# A minibinder against a Colwelliaceae plasmid stabilization protein

The starting design was a helical minibinder of 78 residues, modelled against a plasmid stabilization protein from Colwelliaceae. Every structure and binding outcome here was computed, and none was measured.

Target sequence: MKFLIEENAKIDIKLAISWLSKKIPPDKAKKRVIEIINDVKNQLIVHPNSGTKCQFDFADKYREIIKNDYRTIYKIDKVNNEITIILFCHTRMNFQTLLSQSNIYNKSNS

Starting binder: QNFYDLIKGKSLEELDEILSKAGISFLTFYRMYNQAILRSEGGNLDNISYEEFLRIMEEQGKTSKEAKKIYELIKAAQ

Co-folded model of the target and the binder:
């Protein structure tokens, strides 16, 4: 199983390290984020389907996994035996909560 | 103005229509929002003002046109 990180997800990781470096020493911030990515890699290489369906993915192309306060969104290419990280963010980022509230609201009205 | 307050209460279809008029997928918008929060001066991971979101998108250059269009469409829909 090949593990890839999309260019935009590499930017996400850099920004996560930069933000965490405001809170803890930079060497520790980098180590923590890299350890999270390695933990995701090690789990997904063995269990590619262990994540859940991504909440806002209407085409059912993406899955998500949460480790140590960070959400990783990824896709599986079964033909090429590849896992690609698409997006990486802290779980406290609000937009997913807002999308969930909108979906609940719409179901209540129907 | 709080970015969350601009979009709360909108249906998923309304938000999708707005993003589609700006030529942006949900995943792309989610990335723009998340990266703007991480680049902001606040320690708040939960939200960002829409003015700061626009400022950050303009500084990056790549998404400033889309960010301005989304803002205008959201304001027009209020």
């Amino acid at each position: 199983m090949k593990f890839l990180i999309e260019e935009n997800a590499k930017i996400d990781i850099k920004l996560a390290i930069s933000w965490l470096s405001k809170k803890i020493p930079p060497d520790k911030a980098k180590k923590r984020v890299i350890e999270i990515i390695n933990d995701v890699k090690n789990q997904l290489i063995v269990h590619p389907n262990s994540g859940t369906k991504c909440q806002f993915d209407f085409a059912d192309k993406y899955r998500e996994i949460i480790k140590n306060d960070y959400r990783t969104i990824y896709k599986i290419d079964k033909v090429n035996n590849e896992i690609t990280i698409i997006l990486f963010c802290h779980t406290r980022m609000n937009f997913q909560t807002l999308l969930s509230q909108s979906n609940i609201y719409n179901k209540s009205n129907s | 103005q709080n970015f969350y307050d601009l979009i709360k209460g909108k249906s998923l279809e309304e938000l999708d229509e707005i993003l589609s008029k700006a030529g942006i997928s949900f995943l792309t918008f989610y990335r723009m929002y998340n990266q703007a929060i991480l680049r902001s001066e606040g320690g708040n991971l939960d939200n960002i003002s829409y003015e700061e979101f626009l400022r950050i998108m303009e500084e990056q250059g790549k998404t400033s046109k889309e960010a301005k269009k989304i803002y205008e469409l959201i304001k027009a829909a209020q």

The binder's third helix supplied most of the interface. Its F26, L27 and Y30 lay against a hydrophobic target surface that included F56, L87 and F95, while R31 and Q35 met the target's acidic E6 and D12. Further along, binder L38 and L45 touched target W19 and M93, and binder D46 paired with target R92. Each candidate was made from, and compared with, the best design so far, called the parent sequence.

## S40E

The S40E variant was predicted to perform worse than the parent sequence. Binder S40 sat in a loop with no steady target contact, and with glutamate there the complex could not be modelled confidently. The contacts did not explain the loss.

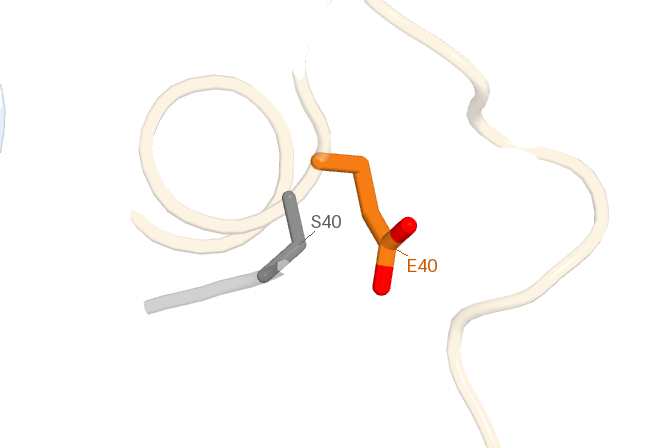
S40E, with no target residue near enough to draw; close-ups show the old side chain gray, the new one orange and target residues blue. These views use one predicted model apiece and draw its polar contacts as dashes; only those that persist from model to model count as bonds in the text.

## L12F/F26Y/Y33W

For the binder carrying L12F/F26Y/Y33W, predicted association was strongly disfavored. Binder L12, in helix 2, had touched target F58 and L99, while F26 and Y33 in helix 3 both met target F95. No reliable binding arrangement emerged. Enlarging all three side chains may have crowded this patch, though none could be blamed individually.

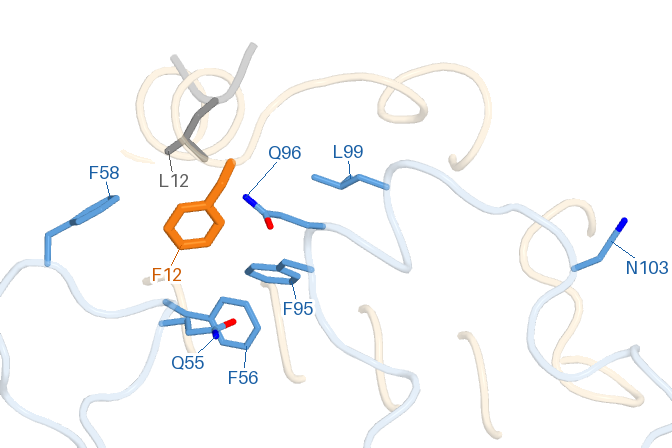
L12F amid target F56, F58, F95 and L99.

## L15E

For L15E, we would expect far weaker binding than the parent sequence's. This helix 2 leucine had rested on target F95, and the variant had no dependable placement. Glutamate probably paid heavily for bringing a charge into hydrophobic surroundings.

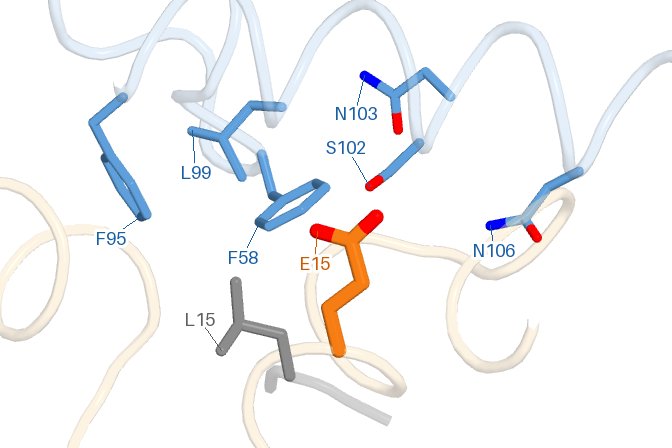
L15E laid onto the earlier design's pose, near target F58, F95 and L99.

## Y30F/Q35L/R39M

My read on the Y30F/Q35L/R39M prediction was a probable large loss in affinity. Binder Y30 had nestled among target F56, I73, L87, C89 and F95. Q35 had hydrogen-bonded to target D12 and, like R39, touched target L15. All three changes removed polar groups from helix 3, which may explain why the model found no convincing fit.

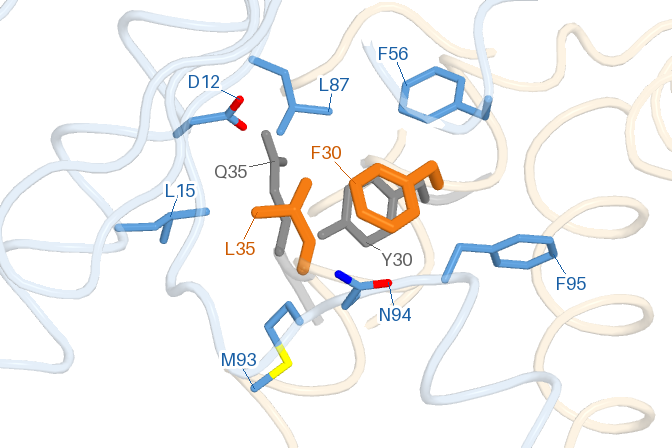
Y30F and Q35L with target D12, L15, F56, L87 and F95.

## S11V/Q35L/L38Y

S11V/Q35L/L38Y made for a much worse predicted binder, with an uncertain position on the target. The binder's loop residue S11 had made no lasting contact, whereas L38 had fitted against target L15, W19 and M93. Tyrosine may have been too bulky there, and leucine at 35 could not hydrogen-bond to target D12, but these effects were not separated.

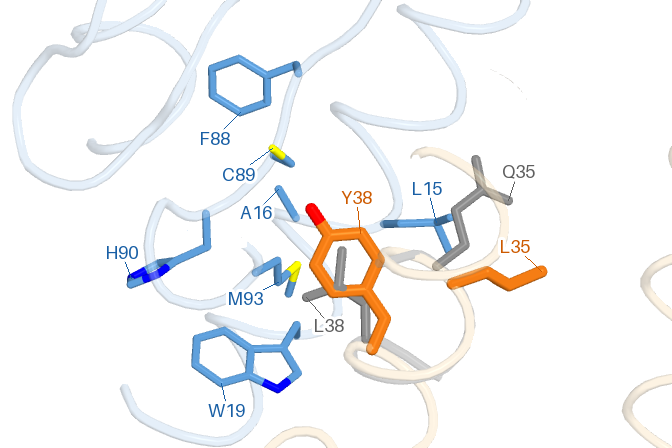
L38Y and Q35L near target L15, W19 and M93.

## F26Y/Y33S/R39K

The F26Y/Y33S/R39K variant performed worse than the parent sequence in the prediction and could not be placed reliably. It added a hydroxyl to the binder ring facing target F56, F95 and L99, removed another ring from target F95, and shortened the side chain on target L15. Any of these could have loosened the packing.

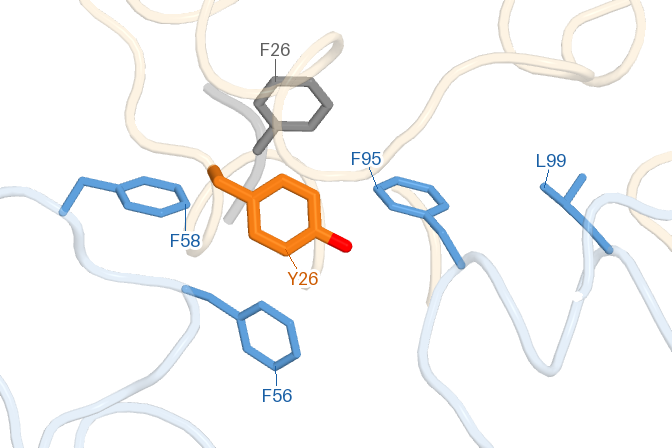
F26Y beside target F56, F58, F95 and L99.

## F29M

With F29M, modelled association was disfavored relative to the parent sequence. The phenylalanine in binder helix 3 had leaned on target F95, and methionine gave no trustworthy arrangement. A flexible chain perhaps supported this spot less well than a rigid ring.

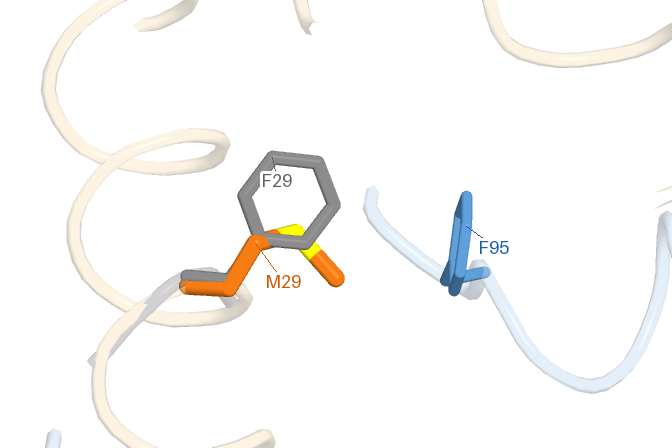
F29M next to target F95.

## K10R/S11E/L27M

We would expect K10R/S11E/L27M to bind more weakly than the parent sequence. In the binder's first loop, K10 had only grazed target S102 and S11 had no steady partner, while L27 had lain against target F56, Y62 and I86. Losing that branched side chain was a plausible cause, but the complex was too uncertain to tell, and the loop changes may have contributed.

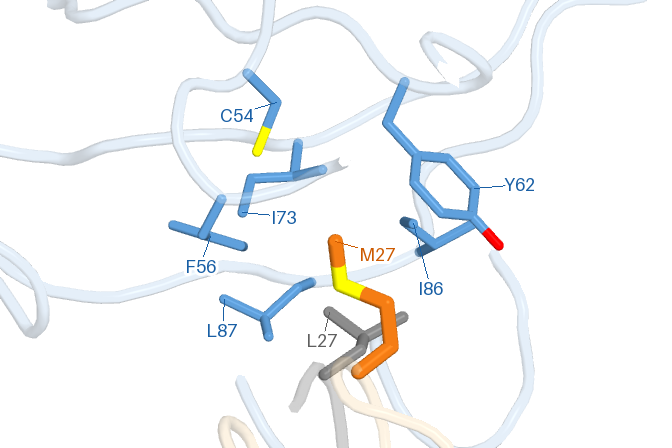
L27M among target F56, Y62, I86 and L87.

## D16N/N44D/Y50F

I read the D16N/N44D/Y50F prediction as a probable gain in affinity. Binder D16 in helix 2 had lacked a steady partner, but N16 settled against target F58, perhaps because a neutral amide suits an aromatic neighbor better than a carboxylate does. Binder positions 44, in a loop, and 50, in helix 4, stayed without steady contacts, and L27 lost touch with target I86. No single change could be credited, and all three entered the parent sequence.

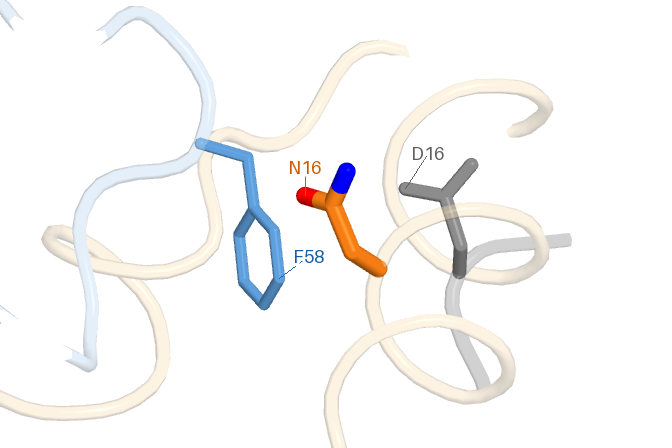
D16N alongside target F58.

## M32W

M32W made for a worse binder in the model. Neither side chain at this helix 3 position held a steady target contact, and binder L27 actually gained packing on target I86 and L87. The contacts therefore left the decline unexplained.

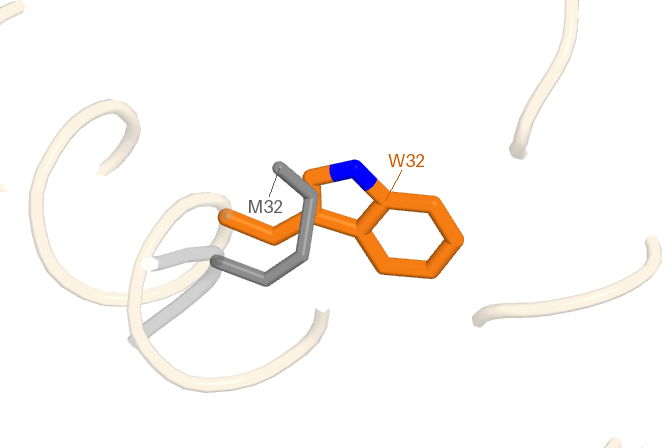
M32W, with no target residue close enough to be shown.

## Q35R

The Q35R variant was computed to perform worse than the parent sequence. Arginine turned the hydrogen bond with target D12 into a salt bridge, kept target L15, and reached target I11 and the N8 backbone. However, binder L38 and R39 came away from target L15, and binder L45 from target W19. The longer side chain apparently gained its contacts at its neighbors' expense.

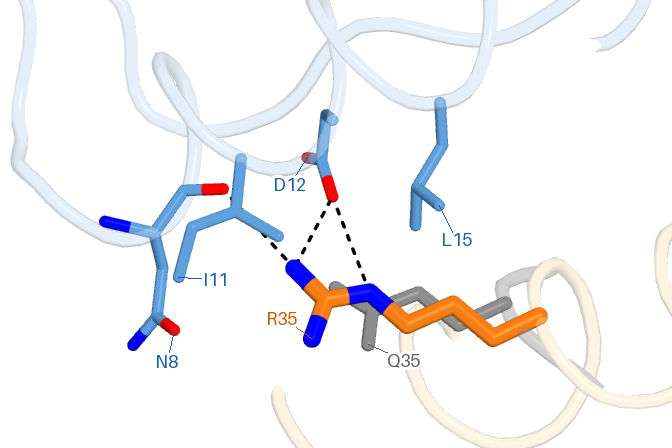
Q35R with target N8, I11, D12 and L15.

## Q35T

For the binder carrying Q35T, predicted association was less favorable than for the parent sequence. Threonine still touched target L15 but lost the bond to D12, presumably being too short. Binder R31 also lost its salt bridge with target E6, and extra packing on target I86 and L87 did not seem to compensate.

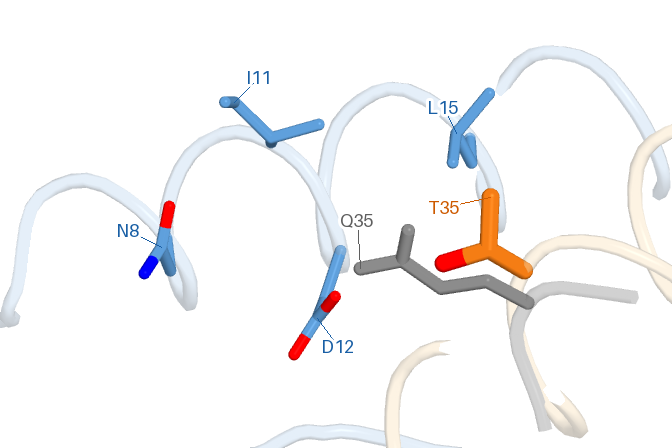
Q35T facing target N8, I11, D12 and L15.

## Y33H/Q35R/L73F

For Y33H/Q35R/L73F, we would expect much weaker binding than the parent sequence's. Binder Y33 had touched target F95 and L98, and histidine kept only L98. Position 73, in binder helix 5, had no steady contact before or after. The binder shifted, and R35 again paired with target D12 while the same neighbors lost target L15 and W19. That repetition suggested arginine was part of the problem.

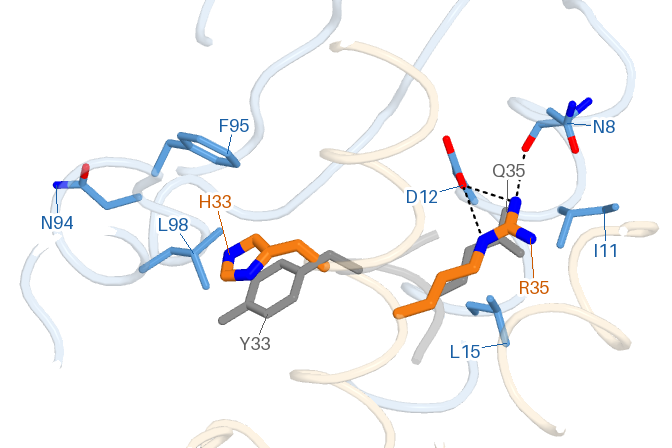
Q35R and Y33H near target D12, L15, F95 and L98.

## Y33H

My read on the prediction for Y33H alone was a probable large gain in affinity, and it joined the parent sequence. Histidine again kept target L98 and released F95. Binder L12 took up packing on F95 as binder L15 left it, Y30 reached target M93, and D46 gained a backbone hydrogen bond with target T97. The smaller ring may have let the surfaces settle together. The preceding loss thus seemed due to Q35R, L73F or their combination with histidine.

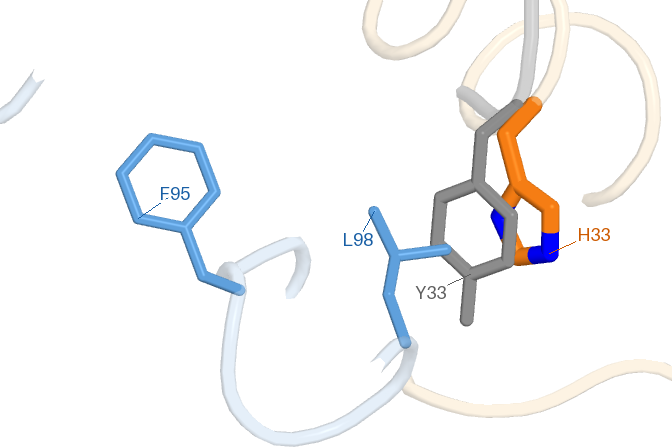
Y33H beside target F95 and L98.

## R31Y

R31Y made for a far worse predicted binder, with no credible bound arrangement. This helix 3 arginine had formed a salt bridge with target E6, hydrogen-bonded to the I86 backbone, and touched N8 and L87. Tyrosine has neither the charge nor the multiple hydrogen-bond donors, so an anchor was probably lost.

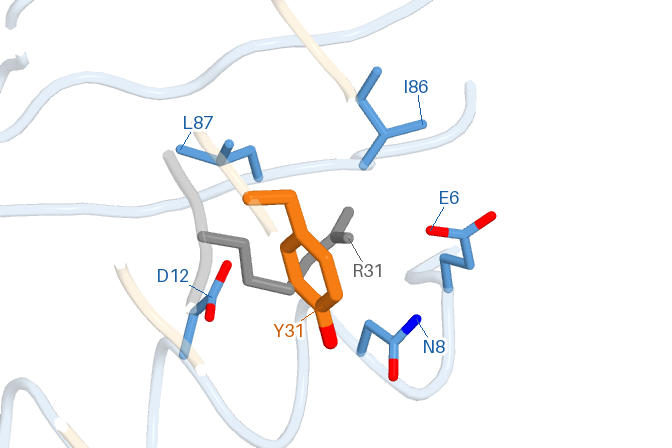
R31Y with target E6, N8, I86 and L87.

## N16L/D44E/N47R

The N16L/D44E/N47R variant was predicted to perform worse than the parent sequence, which was retained. Binder L16 still touched target F58. In the loop, D44 had by now formed a salt bridge with target R92, which the longer glutamate lost, while position 47 traded a glancing contact with target T97 for packing on N103 and Y105. Backbone hydrogen bonds from binder G9 to target L99 and binder D46 to target T97 also disappeared, perhaps outweighing the new packing.

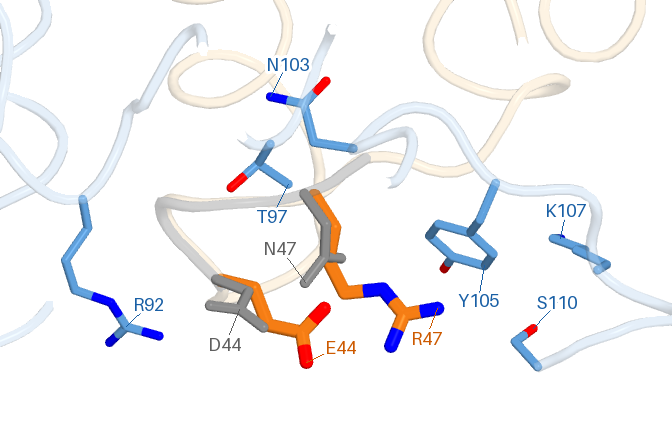
N47R and D44E near target R92, T97, N103 and Y105.

## What this target wants from a binder

The best design carried D16N/Y33H/N44D/Y50F. It had a confidently modelled interface and was predicted to bind far better than the start.

Final binder: QNFYDLIKGKSLEELNEILSKAGISFLTFYRMHNQAILRSEGGDLDNISFEEFLRIMEEQGKTSKEAKKIYELIKAAQ

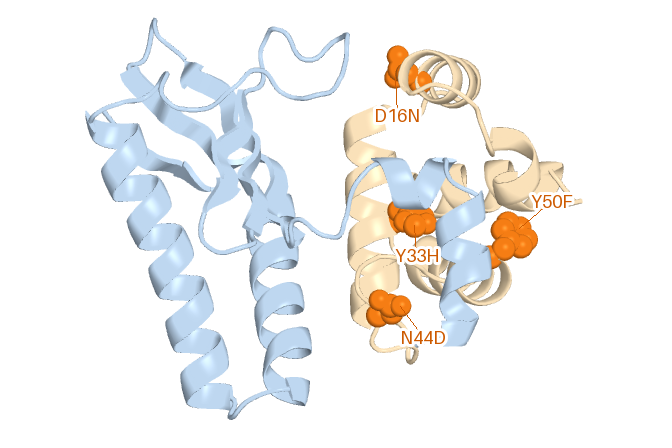
The final complex, with the target pale blue, the binder pale orange and side chains differing from the start as orange spheres.

The predictions favored hydrophobic binder residues, L12, F26, L27 and Y30, over the target surface around F56, L87 and F95, with Y30 also hydrogen-bonding to target R71 and the M93 backbone. They favored keeping binder L15 and F29 as well, although neither held a steady target contact in the final model. Histidine beat tyrosine at binder position 33, beside target L98, and neutral N16 lay against target F58.

On the polar side, the models preferred binder R31 for target E6, and glutamine over arginine or threonine at position 35 for target D12. The best design also kept binder L38 and L45 on target W19 and M93, and short acidic side chains at 44 and 46 toward target R92. The predictions argued against a negative charge at binder position 15, extra bulk at several packed positions at once, and new contacts that displace existing ones.